# Side-chain replacements in a nanobody against an SH3b domain-containing protein

The target is an SH3b domain-containing protein from Aurantimonadaceae, or possibly one domain of it: MIRSLILCAATLAALATPATAAEVCGLDPNGDNYLAVREGPGSRFPELTRLGPSTYVDIIDVNASSTWFRVVAEGEPTGWVSARYTCR

The starting binder is a nanobody (VHH): QVQLVESGGGMVQPGGSLRLSCAASGFTFSDYDFSWVRRAPGKGPEWVSSIILRLAIILYADSVKGRFTISRDNAKNTLYLQMNSLKPEDTALYYCAKFDIYSEDNDYDWGQGTQVTVSS

Computed backbone of the complex, before any changes:
């Protein structure tokens, strides 16, 4: 009995390298060496958490003026960061 | 001097397709990042898609992923949005915007836009 498993076609599509990943960069190591994650797209929104340098993030949303990214980082609440502190 | 002129909108039935264009002039097109932003009746601006040069990233709002494709043609100084499988909730005035993610200047331009209407 030959059973061909067609599992890998759907899973291979899901394994495409995330084209939306970036890392936290450009922080001042002699100052506040973190990037604030906020409830909304702007510095006036409450801070949810802080990301250290080189933390990987997945960008899932952009504000209308394209100055803030909504990001997911492992183990952290989803929130908004200033777009200028992201690199690849 | 900077000009962004959107075109290609129109009326289509649900499931239809349109290709929007944004013709750019007055600046070096290949040096900048671009977004499509839409404004539905009675709503504020909603981000649709971005093509971000320095990150080499293309981003889509969840509501349009798999249906819309952003692209740029530097030889023609033109940004495109291919819209497939259109839905009534895609009805909006569509704008393109020019920006640079590392600049403090927030340069999005809400010119006249191009109207997309998806109706049975």
């Amino acid at each position: 009995m030959i059973r061909s498993l067609i599992l890998c076609a759907a899973t291979l599509a899901a394994l495409a390298t995330p084209a939306t990943a970036a890392e936290v960069c450009g922080l001042d190591p002699n100052g506040d060496n973190y990037l604030a994650v906020r409830e909304g797209p702007g510095s006036r929104f409450p801070e949810l958490t802080r990301l250290g340098p080189s933390t990987y993030v997945d960008i899932i949303d952009v504000n209308a003026s394209s100055t803030w990214f909504r990001v997911v980082a492992e183990g952290e609440p989803t929130g908004w960061v200033s777009a200028r502190y992201t690199c690849r | 001097q900077v000009q962004l002129v959107e075109s290609g909108g129109g009326m289509v039935q649900p499931g239809g397709s349109l290709r929007l264009s944004c013709a750019a002039s007055g600046f070096t097109f290949s040096d900048y990042d671009f977004s499509w932003v839409r404004r539905a009746p009675g709503k504020g601006p909603e981000w649709v898609s971005s093509i971000i040069l320095r990150l080499a990233i293309i981003l889509y709002a969840d509501s349009v992923k798999g249906r819309f494709t952003i692209s740029r043609d530097n030889a023609k100084n033109t940004l495109y949005l291919q819209m497939n499988s259109l839905k009534p909730e895609d009805t909006a005035l569509y704008y393109c915007a020019k920006f640079d993610i590392y600049s403090e200047d927030n340069d999005y331009d809400w010119g006249q836009g191009t109207q997309v209407t998806v109706s049975s």

The site combines target strand residues, including Ile59, Val62, Phe69, Thr86 and Cys87, with loop residues such as Thr20, Ser66, Arg84 and Arg88. The binder's CDR2 lies against target Thr20, Ile59, Phe69 and Arg88, while CDR3 reaches target Ser65, Ser66, Arg84 and Thr86. Numbering is sequential along each chain and follows no antibody scheme.

All structures and binding outcomes here are computed predictions, not measurements. Each mutant is made from and compared with the incumbent, the best design up to that point.

1. For the binder carrying I57F, predicted association is disfavored relative to the starting design, which remains the incumbent. Ile57 rests against target Thr20 and Arg88, and the ring additionally reaches Ala22, Ile59, Phe69, Thr86 and Cys87. Binder Leu55, however, loses its contacts with target Cys87 and Arg88, suggesting that the larger residue gains surface at its neighbor's expense.

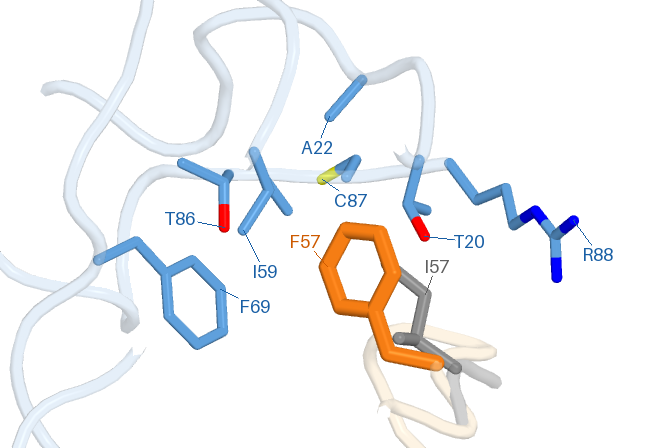
I57F, with the old side chain (gray) overlaid on the pose of the new (orange), and target residues including Thr20, Phe69 and Arg88 in blue. Here and below, any dashes link polar atoms that lie close in one sampled model; a bond that most other predictions lack is treated as absent in the text.

2. With N106G introduced, computed affinity holds steady, and the incumbent is kept. Asn106 in CDR3 only grazes target Thr67, and glycine makes no lasting contact, so this side chain appears to contribute little.

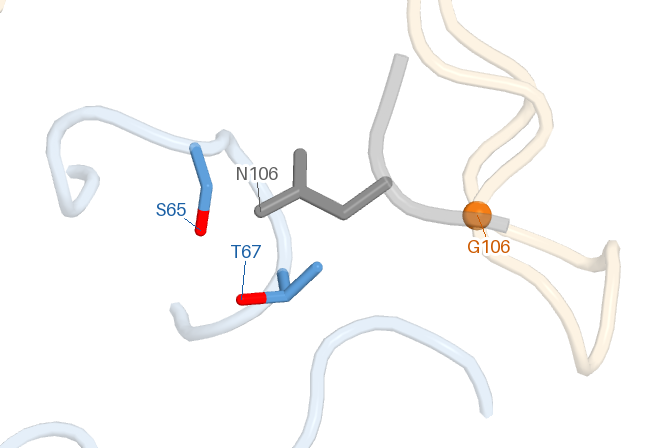
N106G beside target Ser65 and Thr67.

3. After F34M and A56G together, the binder shows a predicted gain in affinity and becomes the incumbent. Position 34 in CDR1 has no stable target contact before or after, and the backbone at position 56 in CDR2 keeps its hydrogen bond to target Arg88. The contacts do not explain the gain, and neither replacement can be credited alone.

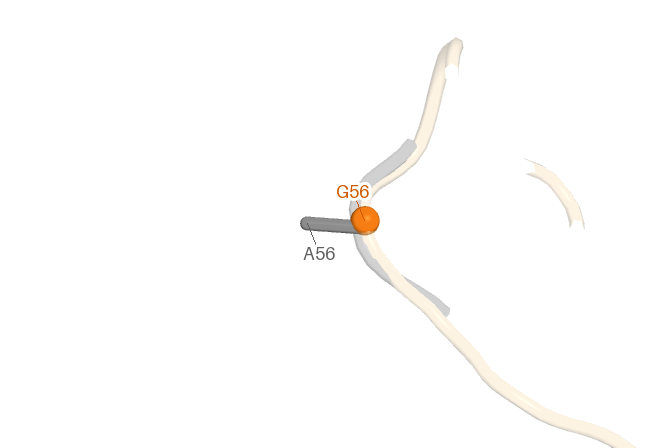
A56G, with no target residue near enough to be drawn.

4. With L55N, the binder is expected to bind much less tightly, and the mutant is discarded. Leu55 in CDR2 lies against target Phe69, Thr86, Cys87 and Arg88, and its backbone hydrogen-bonds to Arg88. The mutant cannot be placed reliably on the target. Asparagine is close to leucine in size, so its polarity is the likely mismatch with this largely nonpolar patch.

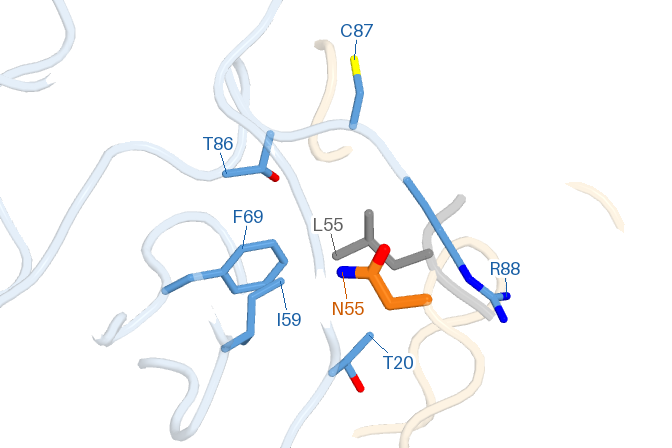
L55N with target Phe69, Thr86, Cys87 and Arg88.

5. For the binder carrying Y108V, modelled association is favored, making this mutant the incumbent. Valine preserves this CDR3 position's contact with target Ser65 but gives up tyrosine's hydrogen bond to the target Ala64 backbone. Binder Asn106 settles against target Thr67, while binder Ser35 loses its hydrogen bond to target Ser66. A smaller residue may fit more easily, although these mixed changes establish no cause.

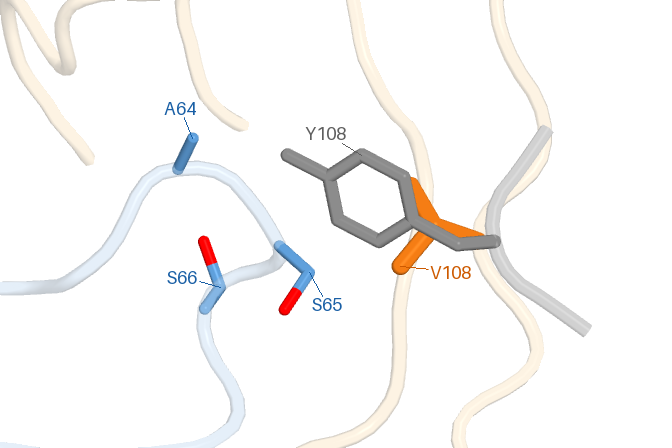
Y108V beside target Ala64, Ser65 and Ser66.

6. With I101Y introduced, predicted affinity falls sharply, and the incumbent stands. Both side chains at this CDR3 position touch target Ala83. However, binder Tyr102 loses its packing against target Arg84 and its hydrogen bond to the target Thr86 backbone, and binder Asn106 leaves target Thr67. The bulky ring probably disturbs the loop, at a cost that new hydrogen bonds from binder Ser35 and Arg54 do not offset.

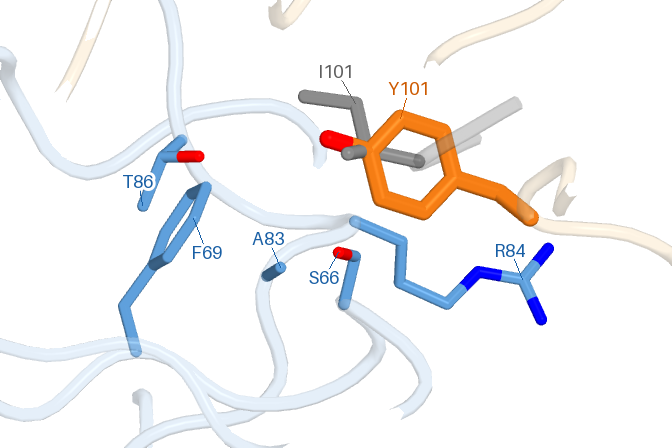
I101Y with target Phe69, Ala83, Arg84 and Thr86.

7. After L55F and I57K, the binder shows a large computed loss in affinity, and neither is retained. In the incumbent, Leu55 contacts target Phe69, Cys87 and Arg88, and Ile57 also meets Arg88. The mutant has no dependable binding geometry. Crowding at 55 or a positive charge near target Arg88 could be responsible, but the effects cannot be separated.

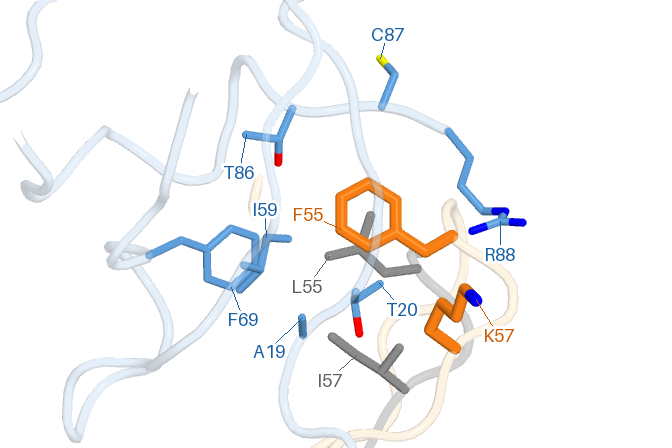
L55F and I57K with target Thr20, Phe69, Cys87 and Arg88.

8. With I57F, now made in the updated incumbent, the binder is again expected to bind less tightly, so Ile57 stays. Where isoleucine touches only target Arg88, the ring covers the same broad patch as in the first mutant. Binder Leu55 trades target Phe69 and Cys87 for Arg84, which again suggests competition between the two CDR2 side chains.

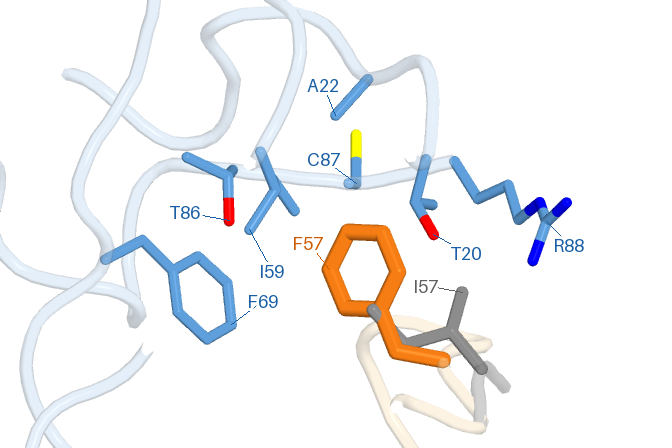
I57F, with the old binder overlaid on the new pose, near target Thr20, Ile59, Phe69 and Arg88.

9. For the binder carrying I101V, predicted association is disfavored, and the incumbent is unchanged. Valine still meets target Ala83, and binder Ile57 gains a contact with target Thr20, so the contacts offer no clear explanation. One methylene shorter, valine may fill the space less completely.

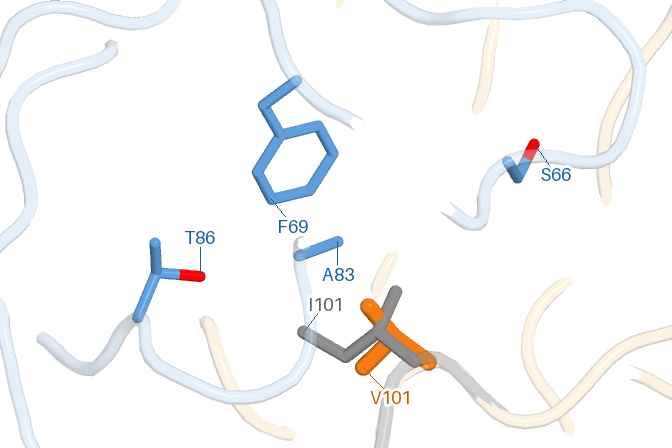
I101V with target Ser66, Phe69, Ala83 and Thr86.

10. With E104D introduced, modelled affinity is about the same, and Glu104 is kept. Either acid at this CDR3 position forms a salt bridge with target Arg84, so the pairing appears to tolerate a shorter side chain.

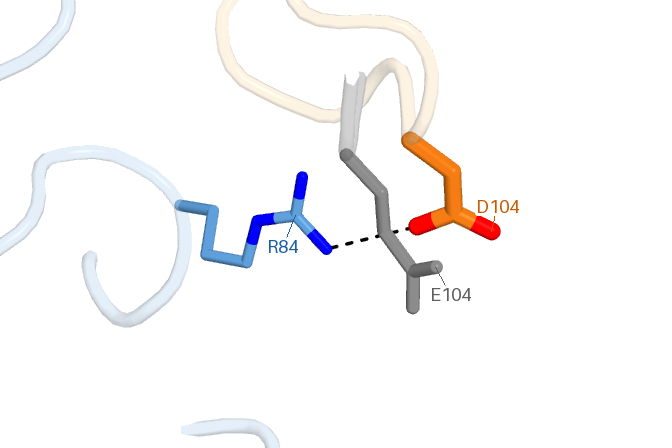
E104D beside target Arg84.

11. After I101D, the binder shows a large predicted loss in affinity, and the mutant is rejected. Aspartate loses isoleucine's contact with target Ala83, and the binder shifts. Its Tyr102 releases target Arg84 and Thr86 and its Pro45 leaves target Ala64, although its Arg54 gains hydrogen bonds to target Ala83 and Thr86. Taken with tyrosine and valine, this suggests that position 101 needs a nonpolar residue of isoleucine's size.

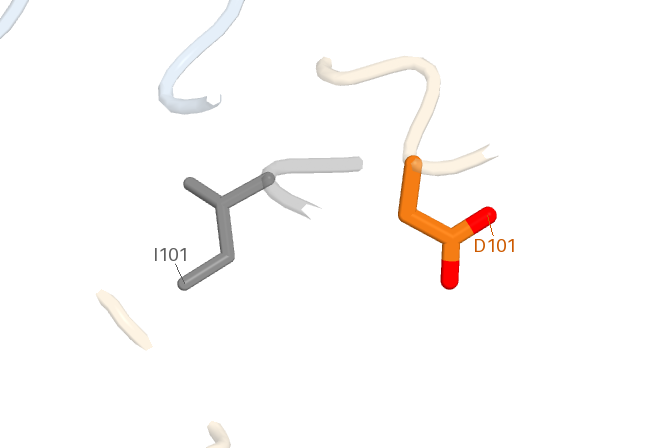
I101D, with the old binder overlaid on the new pose and no target residue near enough to be drawn.

12. With I52F, the binder is expected to bind more tightly, and this mutant becomes the incumbent. Ile52 in CDR2 touches target Phe69, whereas phenylalanine spans both Phe69 and Ser66. Binder Ser50 gains a hydrogen bond to target Ser66 and binder Ile57 reaches target Thr20, while binder Val108 eases away from target Ser65. The ring plausibly fills spare room beside the target's own aromatic side chain.

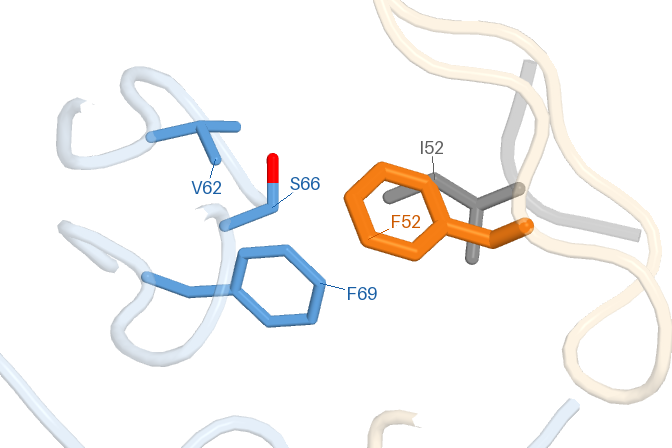
I52F with target Val62, Ser66 and Phe69.

13. For the binder carrying L55V, computed association is disfavored, and leucine is retained. Valine keeps target Thr86 and Cys87 and forms a backbone hydrogen bond with Arg88, but no longer packs against Phe69 or Arg88. Binder Tyr102 also loses its hydrogen bond to target Thr86. Despite new contacts from binder Trp47, Leu59 and Ile101, valine appears too short for this patch.

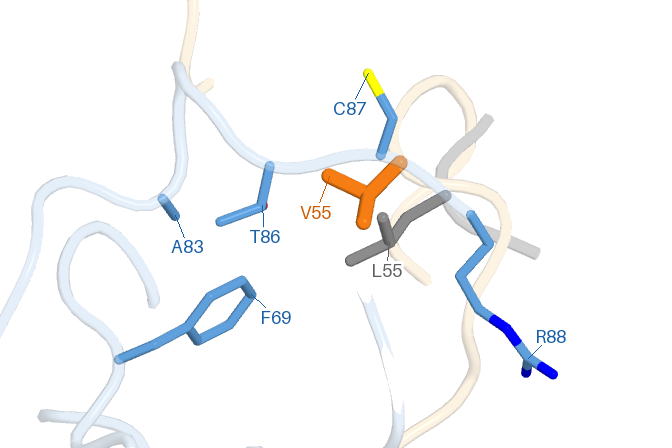
L55V with target Phe69, Thr86, Cys87 and Arg88.

14. With F99Y introduced, predicted affinity drops steeply, and the incumbent stands. Either ring at this CDR3 position lies against target Ser66, so the contacts leave the loss unexplained. One possibility is that the added hydroxyl is buried without room or a hydrogen-bond partner.

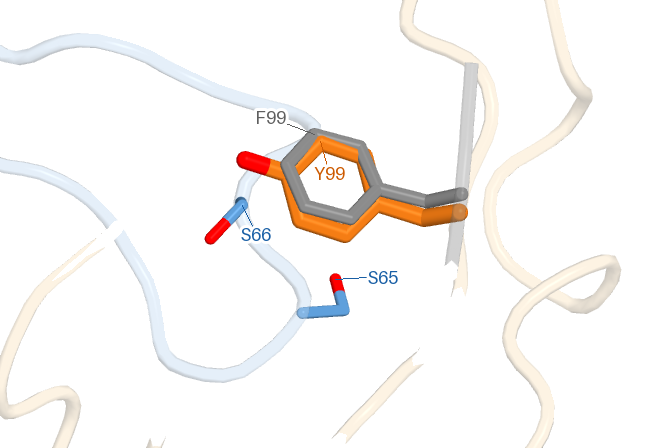
F99Y beside target Ser65 and Ser66.

15. After I57P, the binder shows a large modelled loss in affinity, and the replacement is dropped. Proline touches target Thr20 and Arg88 as isoleucine does, but binder Phe52 loses target Ser66, while binder Val108 regains target Ser65. Proline restricts the backbone and lacks an amide hydrogen, so it may distort CDR2.

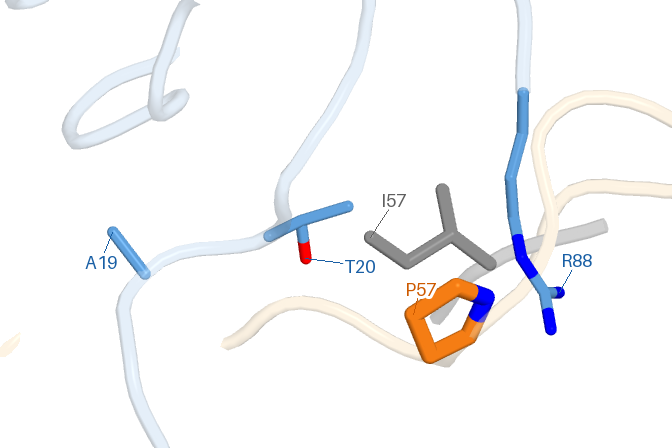
I57P with target Ala19, Thr20 and Arg88.

16. With L55W and L59V, the binder is expected to bind far less tightly, and neither is carried forward. The incumbent's Leu55 covers target Phe69 and Thr86 through Arg88, and its Leu59 meets target Ile59. No trustworthy arrangement emerges for the mutant complex. Tryptophan may be too large, but the shorter residue at binder position 59 could also contribute.

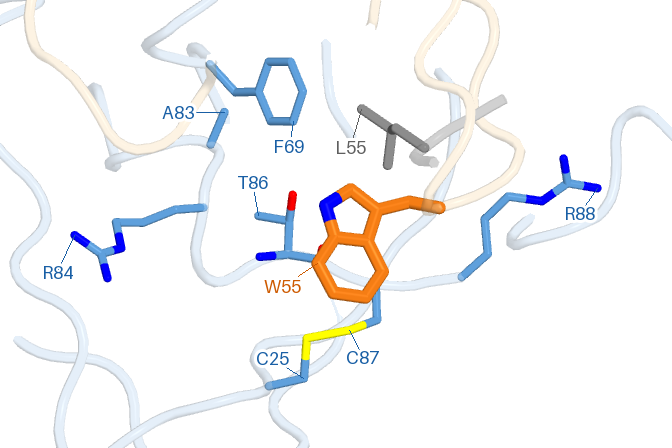
L55W with target Phe69, Arg84, Cys87 and Arg88.

17. For the binder carrying E104P, predicted association is on par with the incumbent, which is kept. Glu104 lies against target Arg84 and forms a salt bridge with it, whereas proline only brushes it. The charge pair therefore seems dispensable, as solvent-exposed salt bridges often are.

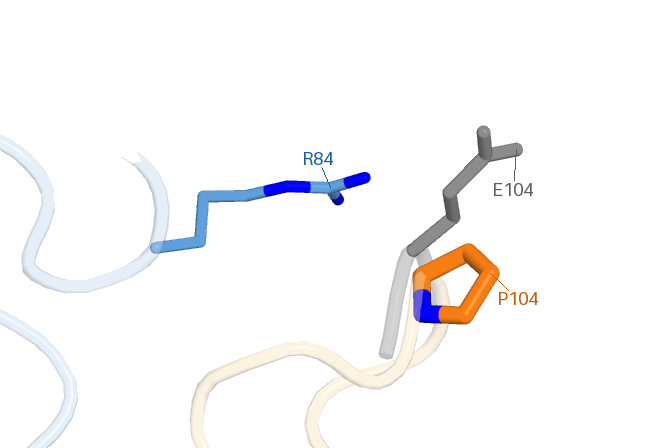
E104P beside target Arg84.

18. With I57W introduced, computed affinity falls, and isoleucine stays. Tryptophan keeps target Thr20 and Arg88 and adds Ala22, Ile59 and Cys87, while binder Leu59, Lys65 and Ile101 also gain contacts. Binder Leu55, however, loses target Thr86, Cys87 and Arg88. As with phenylalanine, an aromatic residue at 57 appears to displace more valuable packing.

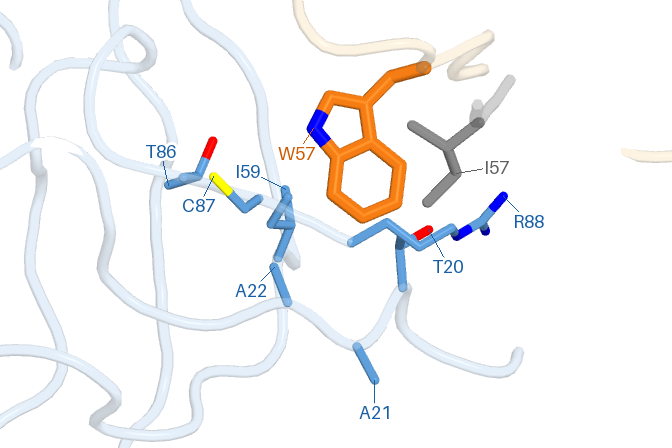
I57W with target Thr20, Ala22, Ile59, Cys87 and Arg88.

19. After V108T, the binder shows predicted parity in affinity with the incumbent, and valine is kept. The two similarly shaped residues make only marginal contact with target Ser65. Given the earlier result against tyrosine, compact size seems to matter more here than polarity.

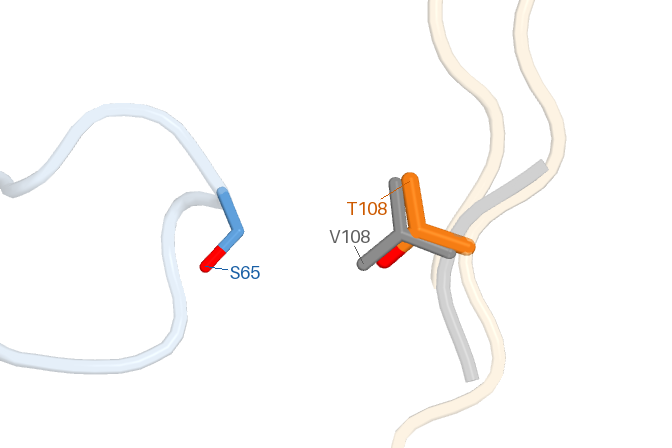
V108T beside target Ser65.

The best design overall is mutant 12, which carries F34M, I52F, A56G and Y108V. It is predicted to bind far better than the starting design, and its interface is modelled with confidence.

Its sequence is: QVQLVESGGGMVQPGGSLRLSCAASGFTFSDYDMSWVRRAPGKGPEWVSSIFLRLGIILYADSVKGRFTISRDNAKNTLYLQMNSLKPEDTALYYCAKFDIYSEDNDVDWGQGTQVTVSS

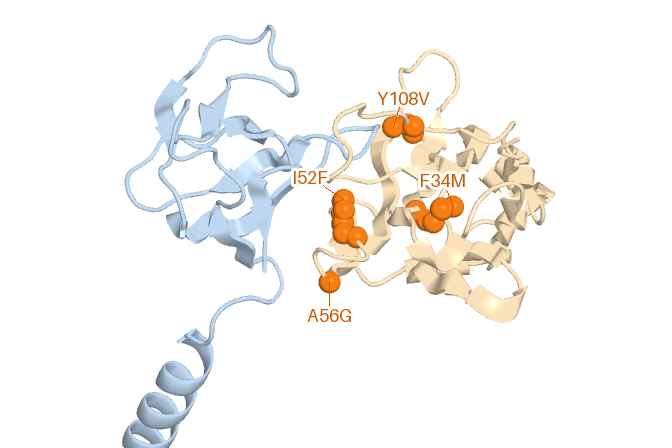
The final complex, with the target in pale blue, the binder in pale orange and the side chains that differ from the start as orange spheres.

Against this target, the predictions favor closely sized nonpolar side chains in CDR2 and CDR3. In CDR2 they favor phenylalanine at 52 against target Ser66 and Phe69, leucine at 55 across target Phe69 and Thr86 through Arg88, and isoleucine at 57 against target Thr20 and Arg88. In CDR3 they favor phenylalanine at 99 on target Ser66 and isoleucine at 101 on target Ala83. Binder Tyr102 is never replaced, but its contacts with target Arg84 and Thr86 appear worth preserving. Binder Met34 and Gly56 are supported only as a pair.

Binder positions 104 and 106 tolerate the replacements tried, and 108 is predicted to do best with a small branched residue. The predictions disfavor a polar or shorter residue at 55, an aromatic residue or proline at 57, a hydroxyl on the ring at 99, and a bulkier, smaller or acidic residue at 101. Wider contact by one side chain brings no expected benefit here when it dislodges a well-placed neighbor.